# Mutating a nanobody against a Fluviispira ParB/Sulfiredoxin domain-containing protein

The starting design was a nanobody modelled against a ParB/Sulfiredoxin domain-containing protein from Fluviispira, with its binding loops (CDRs) and part of its framework resting on a target helix and nearby loops. Every structure and outcome here came from computation, and none was measured in an experiment.

Target sequence: MNISLELIEIEEIIPHEDTDSLAIDILLSKIKSDGYWSNPIAIDKNTRIIMDGHHRVEVARKMGIRRIPCYLLSYEDNYISVVNWKTNDIFEVKKILETAITGNKLPVKTTRHIITIPLYYVKIDLNILSK

Starting nanobody: QVQLVESGGGLVQAGGSLRLSCAASGIDFRTSRVGWYRQAPGKERELVAGIRLRPLLIYYADSVKGRFTISRDNAKNTVYLQMNSLKPEDTAVYYCAARGLYPGSPTYWGQGTQVTVSS

Structure prediction before any mutation:
């Protein structure tokens, strides 16, 4: 198993879900107060689709951040499964891939990605991300 | 203005092949999500195949996987759907659609081209 942490250009990152505007505002204030980015987001390495971190990506857009720290994972790995947020029934990855083609995002809190490997906490200075 | 023009539809016997083309102006397929959709009478429009270049993603619905191939010619700003081993249940109006990658980009639709597969 080979997991990389990389800075990925924000325009390459593909959301599949809508975000909550209040949660974005709260998170934006927190990141500005902190002065650093923590908890890299999780994306699929093959498609750049977000697995975890939709709100952080929207905050990054608002702040003019150009690169986002990402763990590069794969839907093909046995460490990744997806469930419906409300019912915990298995959510088909194919439906997520469809959003990457259609651009029609799912409603907020539709999918929950279960990632069973540890993803380490990392702090990254905001100045590094803005270049 | 954005225009998508489909061509290549027609009547074909089961087991036959057709190649659909979607030529675009006013939108660059290199920086867009491009999809082929189909709608049979009385059914909802469904995504059949799609392509996005950055990063590359190619998608096929299960019902066509192994039989249909999506491809593009960047010089002609054109996307193709090669449809092989056609079945009567593939009968539908086929639409090309494109959507830019930027947030809020609208979806542009072609007029559609009829594909009819006789048994």
């Amino acid at each position: 198993m080979n997991i990389s942490l990389e800075l990925i250009e924000i325009e390459e990152i593909i959301p599949h879900e809508d975000t909550d505007s209040l949660a974005i505002d709260i998170l934006l204030s927190k990141i500005k107060s902190d002065g650093y980015w923590s908890n890299p987001i999780a994306i699929d390495k093959n498609t750049r689709i977000i697995m975890d971190g939709h709100h952080r990506v929207e905050v990054a857009r608002k702040m003019g951040i150009r690169r986002i720290p990402c763990y590069l994972l794969s839907y093909e790995d046995n460490y990744i499964s997806v469930v419906n947020w409300k019912t915990n029934d298995i959510f088909e990855v194919k439906k997520i891939l469809e959003t990457a083609i259609t651009g029609n995002k799912l409603p907020v809190k539709t999918t929950r990605h279960i990632i069973t490997i540890p993803l380490y906490y990392v702090k990254i200075d905001l100045n590094i991300l803005s270049k | 203005q954005v225009q998508l023009v489909e061509s290549g539809g027609g009547l074909v016997q089961a087991g036959g092949s057709l190649r659909l083309s979607c030529a675009a102006s006013g939108i660059d397929f290199r920086t867009s999500r491009v999809g082929w959709y189909r709608q049979a009478p009385g059914k909802e429009r469904e995504l059949v195949a799609g392509i996005r270049l950055r990063p590359l993603l190619i998608y096929y619905a299960d019902s066509v996987k192994g039989r249909f191939t999506i491809s593009r010619d960047n010089a002609k700003n054109t996307v193709y759907l090669q449809m092989n081993s056609l079945k009567p249940e593939d009968t539908a109006v086929y639409y090309c659609a494109a959507r830019g990658l930027y947030p809020g980009s609208p979806t542009y639709w072609g007029q559609g081209t009829q594909v009819t597969v006789s048994s």

Residues are numbered sequentially along each chain, without an antibody numbering scheme.

Binder Arg33, Leu47 and Leu57 gathered around Ile101 on the target helix. Along the same helix, binder Tyr59 lay against target Lys94 and Glu98, while binder Asp62 formed a salt bridge with that lysine. Binder Arg33 and Arg99 donated hydrogen bonds to the backbone where the helix ended. Elsewhere, binder Pro55 met target Thr47 and Arg48, and binder Pro103 met target Arg61.

## Trial 1: p.Pro55Leu and p.Leu57Ile

With p.Pro55Leu and p.Leu57Ile in CDR2, computed binding fell far below that of the start. Binder Pro55 had rested on target Thr47 and Arg48, and binder Leu57 on target Ile101, but the variant could not be placed reliably. Replacing proline frees the backbone and may have loosened the loop, although this trial alone could not separate the mutations.

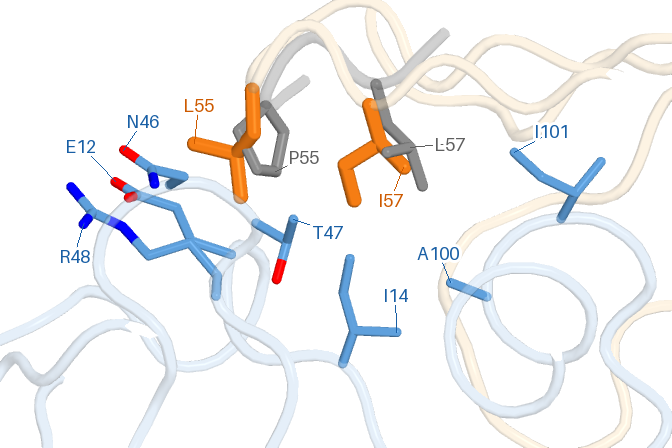
The mutations p.Pro55Leu and p.Leu57Ile, with old side chains in gray, new ones in orange and target residues, including Thr47, Arg48 and Ile101, in blue. Each close-up shows one of several predicted models, with close polar atoms joined by dashes; only those that persist from model to model count as bonds in the text.

## Trial 2: p.Tyr59Ser

The calculation strongly disfavored p.Tyr59Ser. This CDR2 tyrosine had covered target Lys94 and Glu98 and hydrogen-bonded to the glutamate. With serine, no dependable complex emerged. Serine keeps a hydroxyl but lacks the ring's reach and broad surface, which probably left that stretch of helix uncovered.

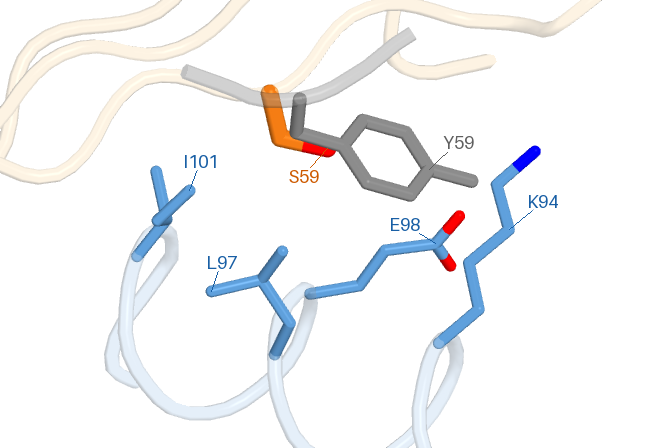
The p.Tyr59Ser site beside target Lys94, Leu97, Glu98 and Ile101.

## Trial 3: p.Pro55Phe, p.Leu56Val, p.Tyr59Ser and p.Arg99Gly

Combining p.Pro55Phe, p.Leu56Val, p.Tyr59Ser and p.Arg99Gly gave a design that ranked far below the start. Its position on the target was uncertain. The binder lost its CDR2 proline, a leucine that had grazed target Asn46, and the CDR3 arginine that had hydrogen-bonded to target Thr102, Gly103 and Asn104. Because p.Tyr59Ser was very costly alone, the other mutations could not be judged.

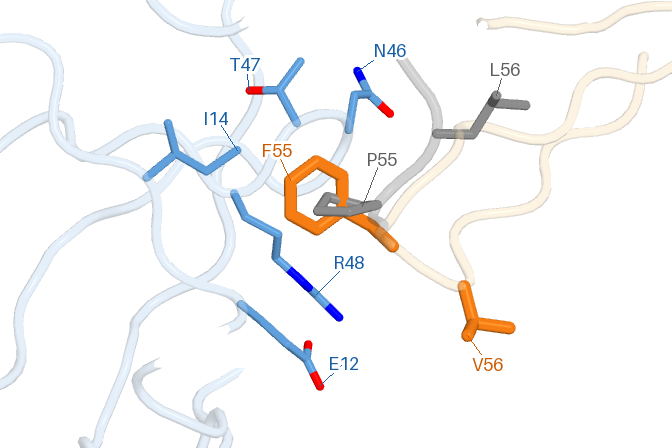
The mutations p.Pro55Phe and p.Leu56Val near target Asn46, Thr47 and Arg48.

## Trial 4: p.Arg33Val

Computed binding was essentially unchanged by p.Arg33Val in CDR1, and the mutation was not kept. Valine still touched target Ile101 but gave up the arginine's contact with target Gly103 and its hydrogen bond to the target Ala100 backbone. Binder Arg99 took over that bond while losing those to target Gly103 and Asn104. New contacts from binder Pro55 to target Glu12 and from binder Tyr59 to target Leu97 may have offset the losses.

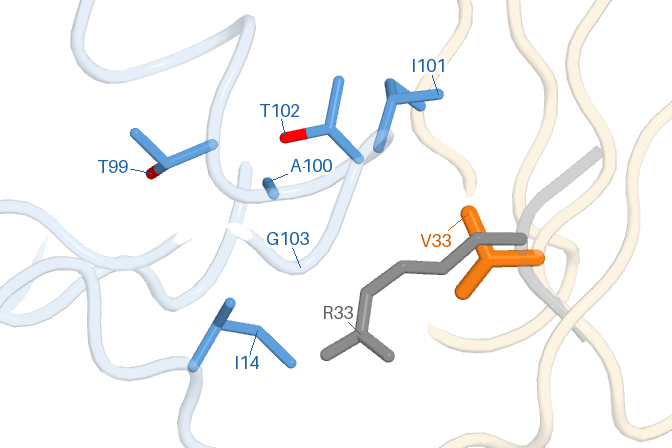
The p.Arg33Val site with target Ala100, Ile101 and Gly103.

## Trial 5: p.Leu57Ile

Alone, p.Leu57Ile ranked about level with the start, which remained the best design so far. Isoleucine branches closer to the backbone than leucine, and here it reached target Thr47 and Ile49 as well as Ile101. Binder Tyr59, however, lost its hydrogen bond to target Glu98, possibly cancelling the gain. This neutral result pointed to p.Pro55Leu as the likely source of the drop in trial 1.

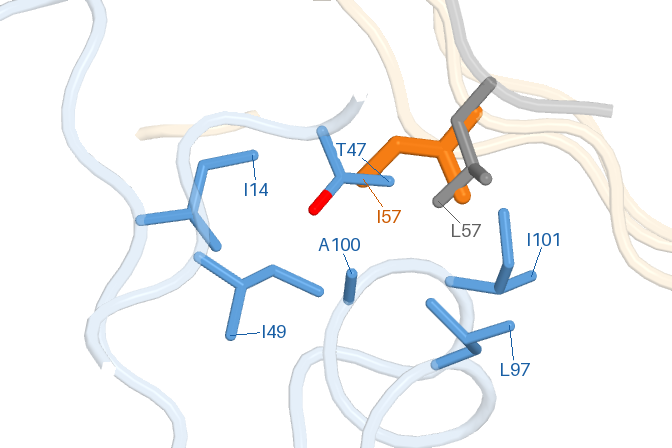
The p.Leu57Ile site among target Thr47, Ile49 and Ile101.

## Trial 6: p.Gly50Asp and p.Leu56Ile

The CDR2 pair p.Gly50Asp and p.Leu56Ile sent computed binding sharply down. Binder Gly50 had only brushed target Ile101, as binder Leu56 had target Asn46, and the variant found no convincing placement. A glycine can matter for the room it leaves: aspartate may have forced bulk and charge against a nonpolar surface, though its effect was not isolated.

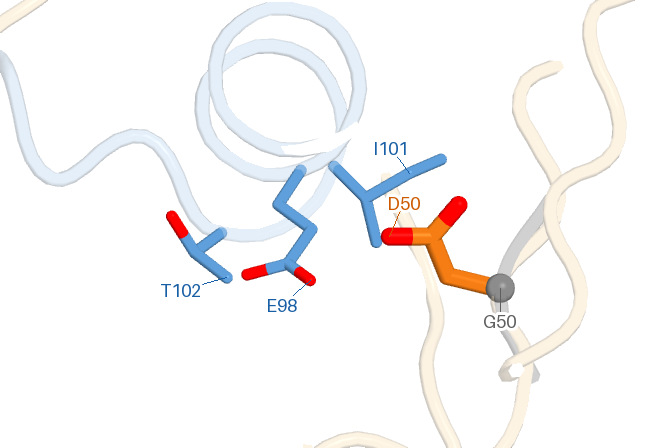
The p.Gly50Asp mutation laid onto the earlier design's pose, near target Glu98, Ile101 and Thr102.

## Trial 7: p.Arg52Asn

The design carrying p.Arg52Asn ranked much lower than the start. The CDR2 arginine had leaned on target Ile14, while the asparagine's contacts could not be established. Arginine has a hydrocarbon stem beneath its charged tip, and a short polar amide was probably a poor substitute beside an isoleucine.

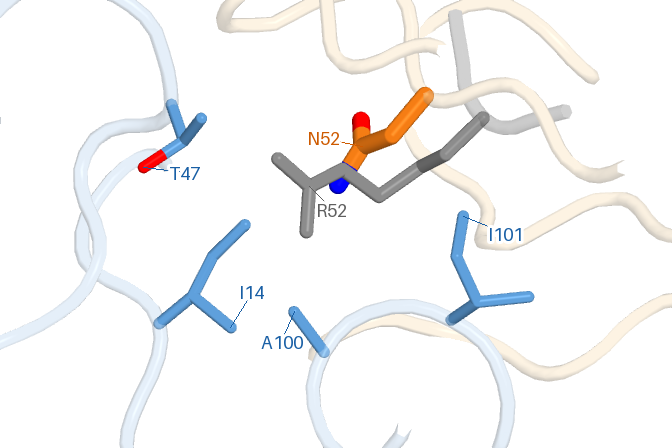
The p.Arg52Asn site with target Ile14, Thr47 and Ile101.

## Trial 8: p.Arg52Ile and p.Leu57Ile

Computed binding went up with p.Arg52Ile and p.Leu57Ile, and both were carried forward. Binder residue 52 traded its contact with target Ile14 for one with Ile101, while binder Ile57 again spanned target Thr47, Ile49 and Ile101. Binder Tyr59 gained contact with target Leu97 and lost its hydrogen bond to Glu98.

Since p.Leu57Ile alone had been neutral, the gain probably came from p.Arg52Ile, by itself or in partnership. The contrast with asparagine suggested that position 52 needed nonpolar surface more than length or charge.

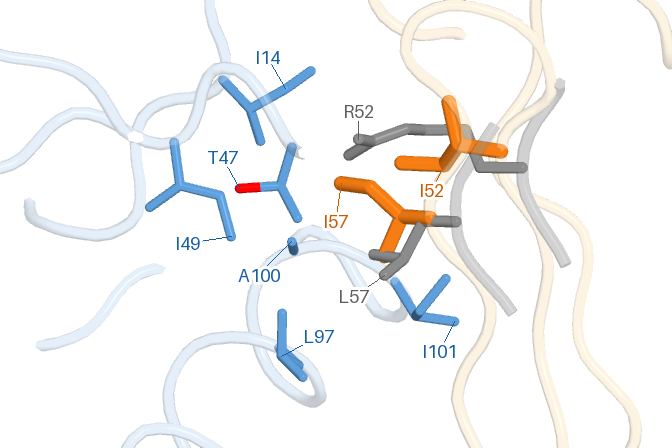
The mutations p.Arg52Ile and p.Leu57Ile near target Ile14, Thr47, Ile49 and Ile101.

## Trial 9: p.Asp28Ser, p.Thr31Arg, p.Leu53Ile and p.Tyr102Glu

Together, p.Asp28Ser, p.Thr31Arg, p.Leu53Ile and p.Tyr102Glu were favored over the best design so far, and all were kept. None of the replaced residues, spread across the CDRs, had touched the target consistently. Of the new ones, only Arg31 in CDR1 skimmed the target, at Glu11, and binder Asp62 lost some close contact with target Lys94. A positive charge near the glutamate may have helped, but the contacts did not explain the gain or single out a mutation.

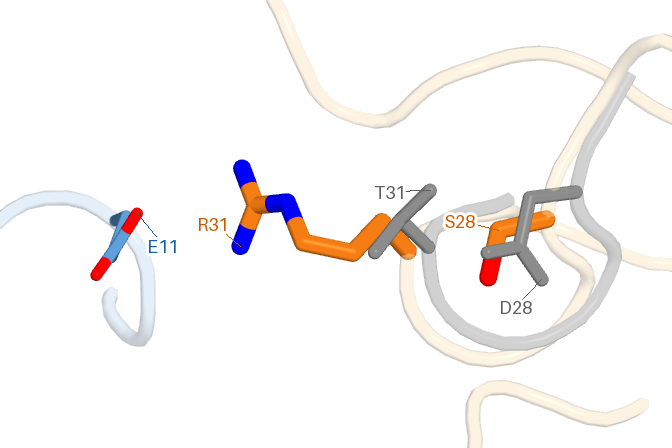
The mutations p.Thr31Arg and p.Asp28Ser with target Glu11.

## Trial 10: p.Val34Ser, p.Tyr59Arg, p.Arg99Lys and p.Pro103Arg

A variant with p.Val34Ser, p.Tyr59Arg, p.Arg99Lys and p.Pro103Arg ranked far below the trial 9 design. Its modelled complex was unreliable. Binder Val34 had been marginal to the interface, but Tyr59 had covered target Lys94, Leu97 and Glu98, and binder Pro103 had met target Arg61. The new arginines could have been repelled by target Lys94 and Arg61, while lysine at binder position 99 lacked arginine's forked array of hydrogen-bond donors. Any of these changes might have contributed.

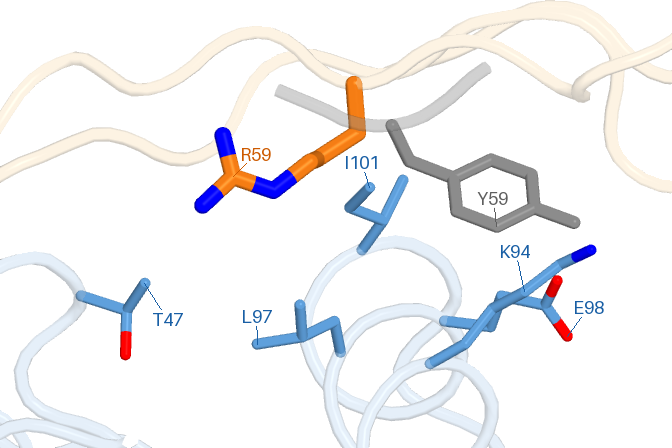
The p.Tyr59Arg site beside target Lys94, Leu97 and Glu98.

## Trial 11: p.Arg33Gln

Introducing p.Arg33Gln lowered computed binding steeply. The arginine had bonded to the backbone of target Ala100 and lain against Ile101 and Gly103, whereas glutamine yielded no trustworthy arrangement. Valine had been tolerated here in the starting design, so the lost hydrogen bond was an incomplete explanation. Glutamine perhaps offered neither arginine's reach nor valine's nonpolar fit, though the surrounding sequence also differed.

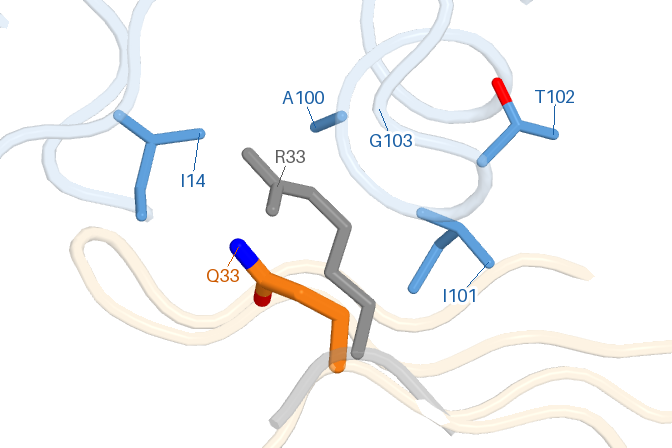
The p.Arg33Gln mutation laid onto the earlier design's pose, with target Ala100, Ile101 and Gly103.

## Trial 12: p.Arg30Tyr

With p.Arg30Tyr in CDR1, the nanobody ranked higher and became the best design so far. Neither arginine nor tyrosine made lasting contact with the target, so direct interactions did not account for the result. An effect on loop shape or overall charge was possible but unproven.

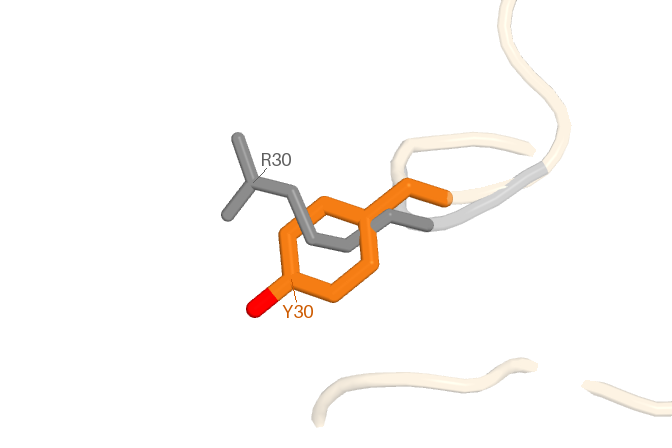
The p.Arg30Tyr site, with no target residue close enough to be drawn.

## Trial 13: p.Gly50Lys and p.Ile57Tyr

The pairing of p.Gly50Lys and p.Ile57Tyr was heavily disfavored relative to the trial 12 design. There, binder Ile57 had nestled among target Ile14, Thr47, Ile49 and Ile101, with binder Gly50 just reaching the last of these. The variant's placement was unresolved. Both replacements added bulk and polar groups, and either could have crowded this largely hydrophobic patch.

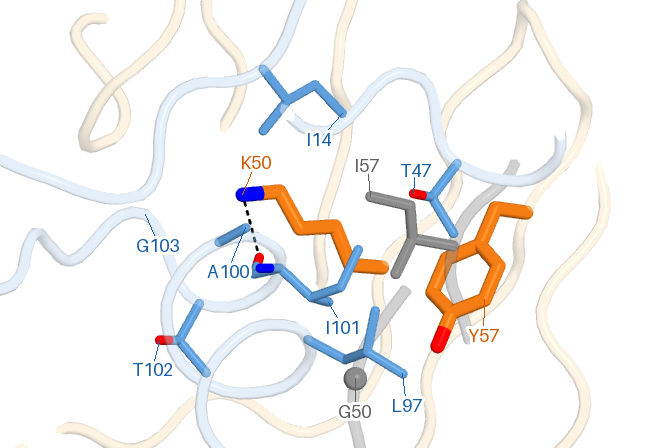
The mutations p.Ile57Tyr and p.Gly50Lys near target Ile14, Thr47 and Ile101.

## Trial 14: p.Val34Leu, p.Ile52His, p.Ile57Tyr and p.Tyr59Gly

Computed binding dropped a long way with p.Val34Leu, p.Ile52His, p.Ile57Tyr and p.Tyr59Gly. Each replaced binder residue had touched target Ile101, the valine only faintly, and no clear binding mode remained. The set probably disrupted the nonpolar shell around that isoleucine, but the blame could not be apportioned.

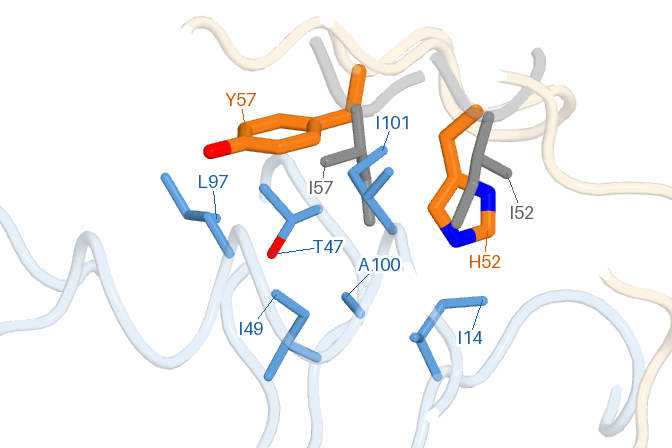
The mutations p.Ile57Tyr and p.Ile52His laid onto the earlier design's pose, near target Ile14, Ile49 and Ile101.

## Trial 15: p.Gly50Asn and p.Leu56Met

Adding p.Gly50Asn and p.Leu56Met left the nanobody ranked far below the best design so far. The glycine had lightly touched target Ile101 and the leucine target Asn46 and Thr47, but the new contacts were too uncertain to read. Acidic, basic and neutral replacements of binder Gly50 had now all accompanied large losses. This suggested a shortage of space, although each came with another mutation.

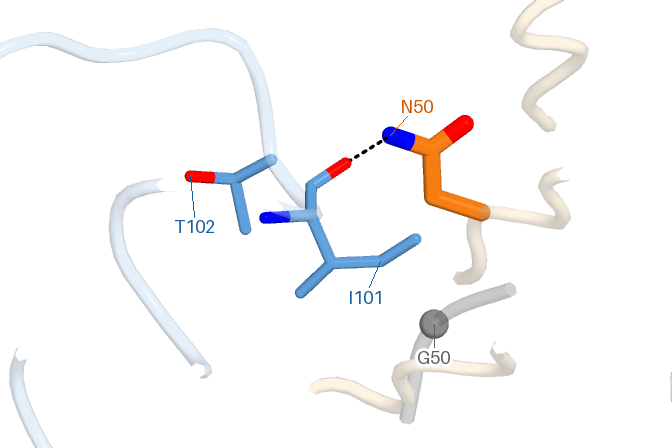
The p.Gly50Asn site next to target Ile101 and Thr102.

## Trial 16: p.Arg33Phe and p.Tyr59Glu

The calculation disfavored p.Arg33Phe with p.Tyr59Glu by a wide margin, and it produced no credible complex. Phenylalanine could not supply the arginine's hydrogen bond to target Ala100. Glutamate removed the ring covering target Lys94, Leu97, Glu98 and Ile101, and may also have been repelled by that target glutamate. Neither mutation was tested alone.

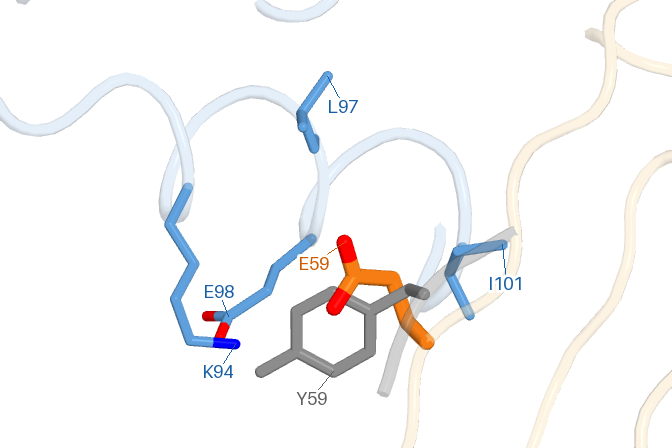
The p.Tyr59Glu site facing target Lys94, Leu97, Glu98 and Ile101.

## Trial 17: p.Arg99Ser

After p.Arg99Ser, computed binding went down, plainly but not drastically. The CDR3 arginine had hydrogen-bonded to target Asn104 and to the backbone of target Thr102 and Gly103, whereas serine made no persistent contact. Carbonyls at the end of a helix often lack partners and suit a long, positively charged donor. Serine was presumably too short to reach them.

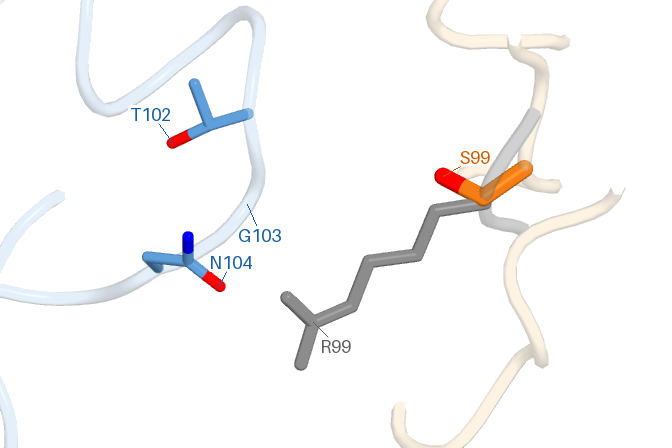
The p.Arg99Ser site with target Thr102, Gly103 and Asn104.

## Trial 18: p.Arg31Tyr, p.Pro55Ser, p.Arg99Ser and p.Pro103Gly

The combination of p.Arg31Tyr, p.Pro55Ser, p.Arg99Ser and p.Pro103Gly ranked far lower than the best design so far. Binder Arg31 had hydrogen-bonded to the target Glu11 backbone, binder Pro55 had fitted against target Glu12, Ile14, Thr47 and Arg48, and binder Pro103 had met target Arg61. The variant had no well-defined placement. The loss exceeded that from p.Arg99Ser alone, perhaps because removing the prolines made the loops more flexible.

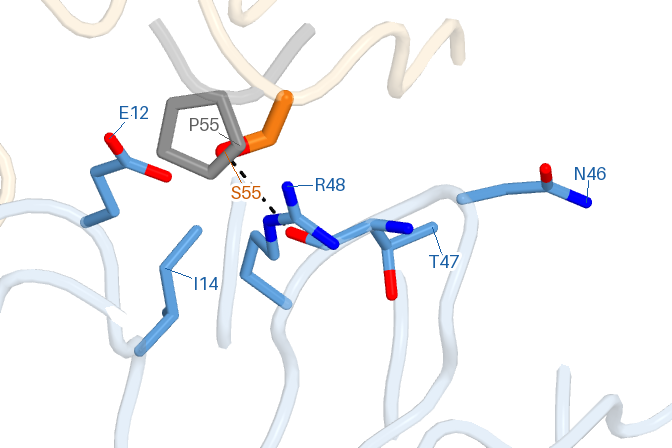
The p.Pro55Ser site near target Glu12, Ile14, Thr47 and Arg48.

## The resulting design

The best design overall came from trial 12 and ranked far above the start. It carried p.Asp28Ser, p.Arg30Tyr, p.Thr31Arg, p.Arg52Ile, p.Leu53Ile, p.Leu57Ile and p.Tyr102Glu.

Final nanobody: QVQLVESGGGLVQAGGSLRLSCAASGISFYRSRVGWYRQAPGKERELVAGIIIRPLIIYYADSVKGRFTISRDNAKNTVYLQMNSLKPEDTAVYYCAARGLEPGSPTYWGQGTQVTVSS

Its interface was predicted with confidence. Alongside the contacts around target Ile101, it included a salt bridge from binder Arg54 to target Glu12 and a hydrogen bond from the binder Tyr60 backbone to target Lys94.

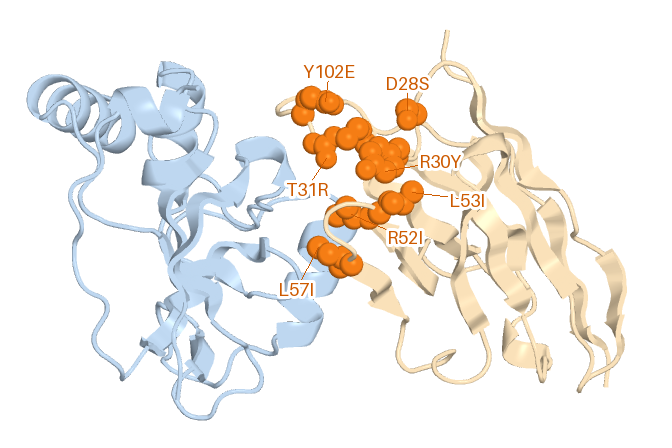
The whole final complex, with the target in pale blue, the binder in pale orange and side chains that differ from the start as orange spheres.

## What this target wants from a binder

The predictions favored a snug nonpolar surround for target Ile101, supplied by binder Leu47, Ile52 and Ile57 together with Arg33. Valine at binder position 33 did about as well as arginine in the starting design. Beside this core, they favored an aromatic Tyr59 on the binder to cover the target helix, and a compact, rigid Pro55 against target Thr47 and Arg48.

Among polar contacts, the best supported was binder Arg99, a long donor reaching the end of the target helix. The top-ranked design also placed binder Arg31 and Arg54 by target Glu11 and Glu12, and binder Asp62 by target Lys94, though none was tested alone. Positions with little or no target contact offered predicted gains as well.

The calculation disfavored polar amides at binder positions 33 and 52, and serine at 59 and 99. Less certainly, because the evidence came from combined mutations, it disfavored replacing binder Pro55, putting tyrosine at 57, placing a charge at 59 or adding a side chain at Gly50.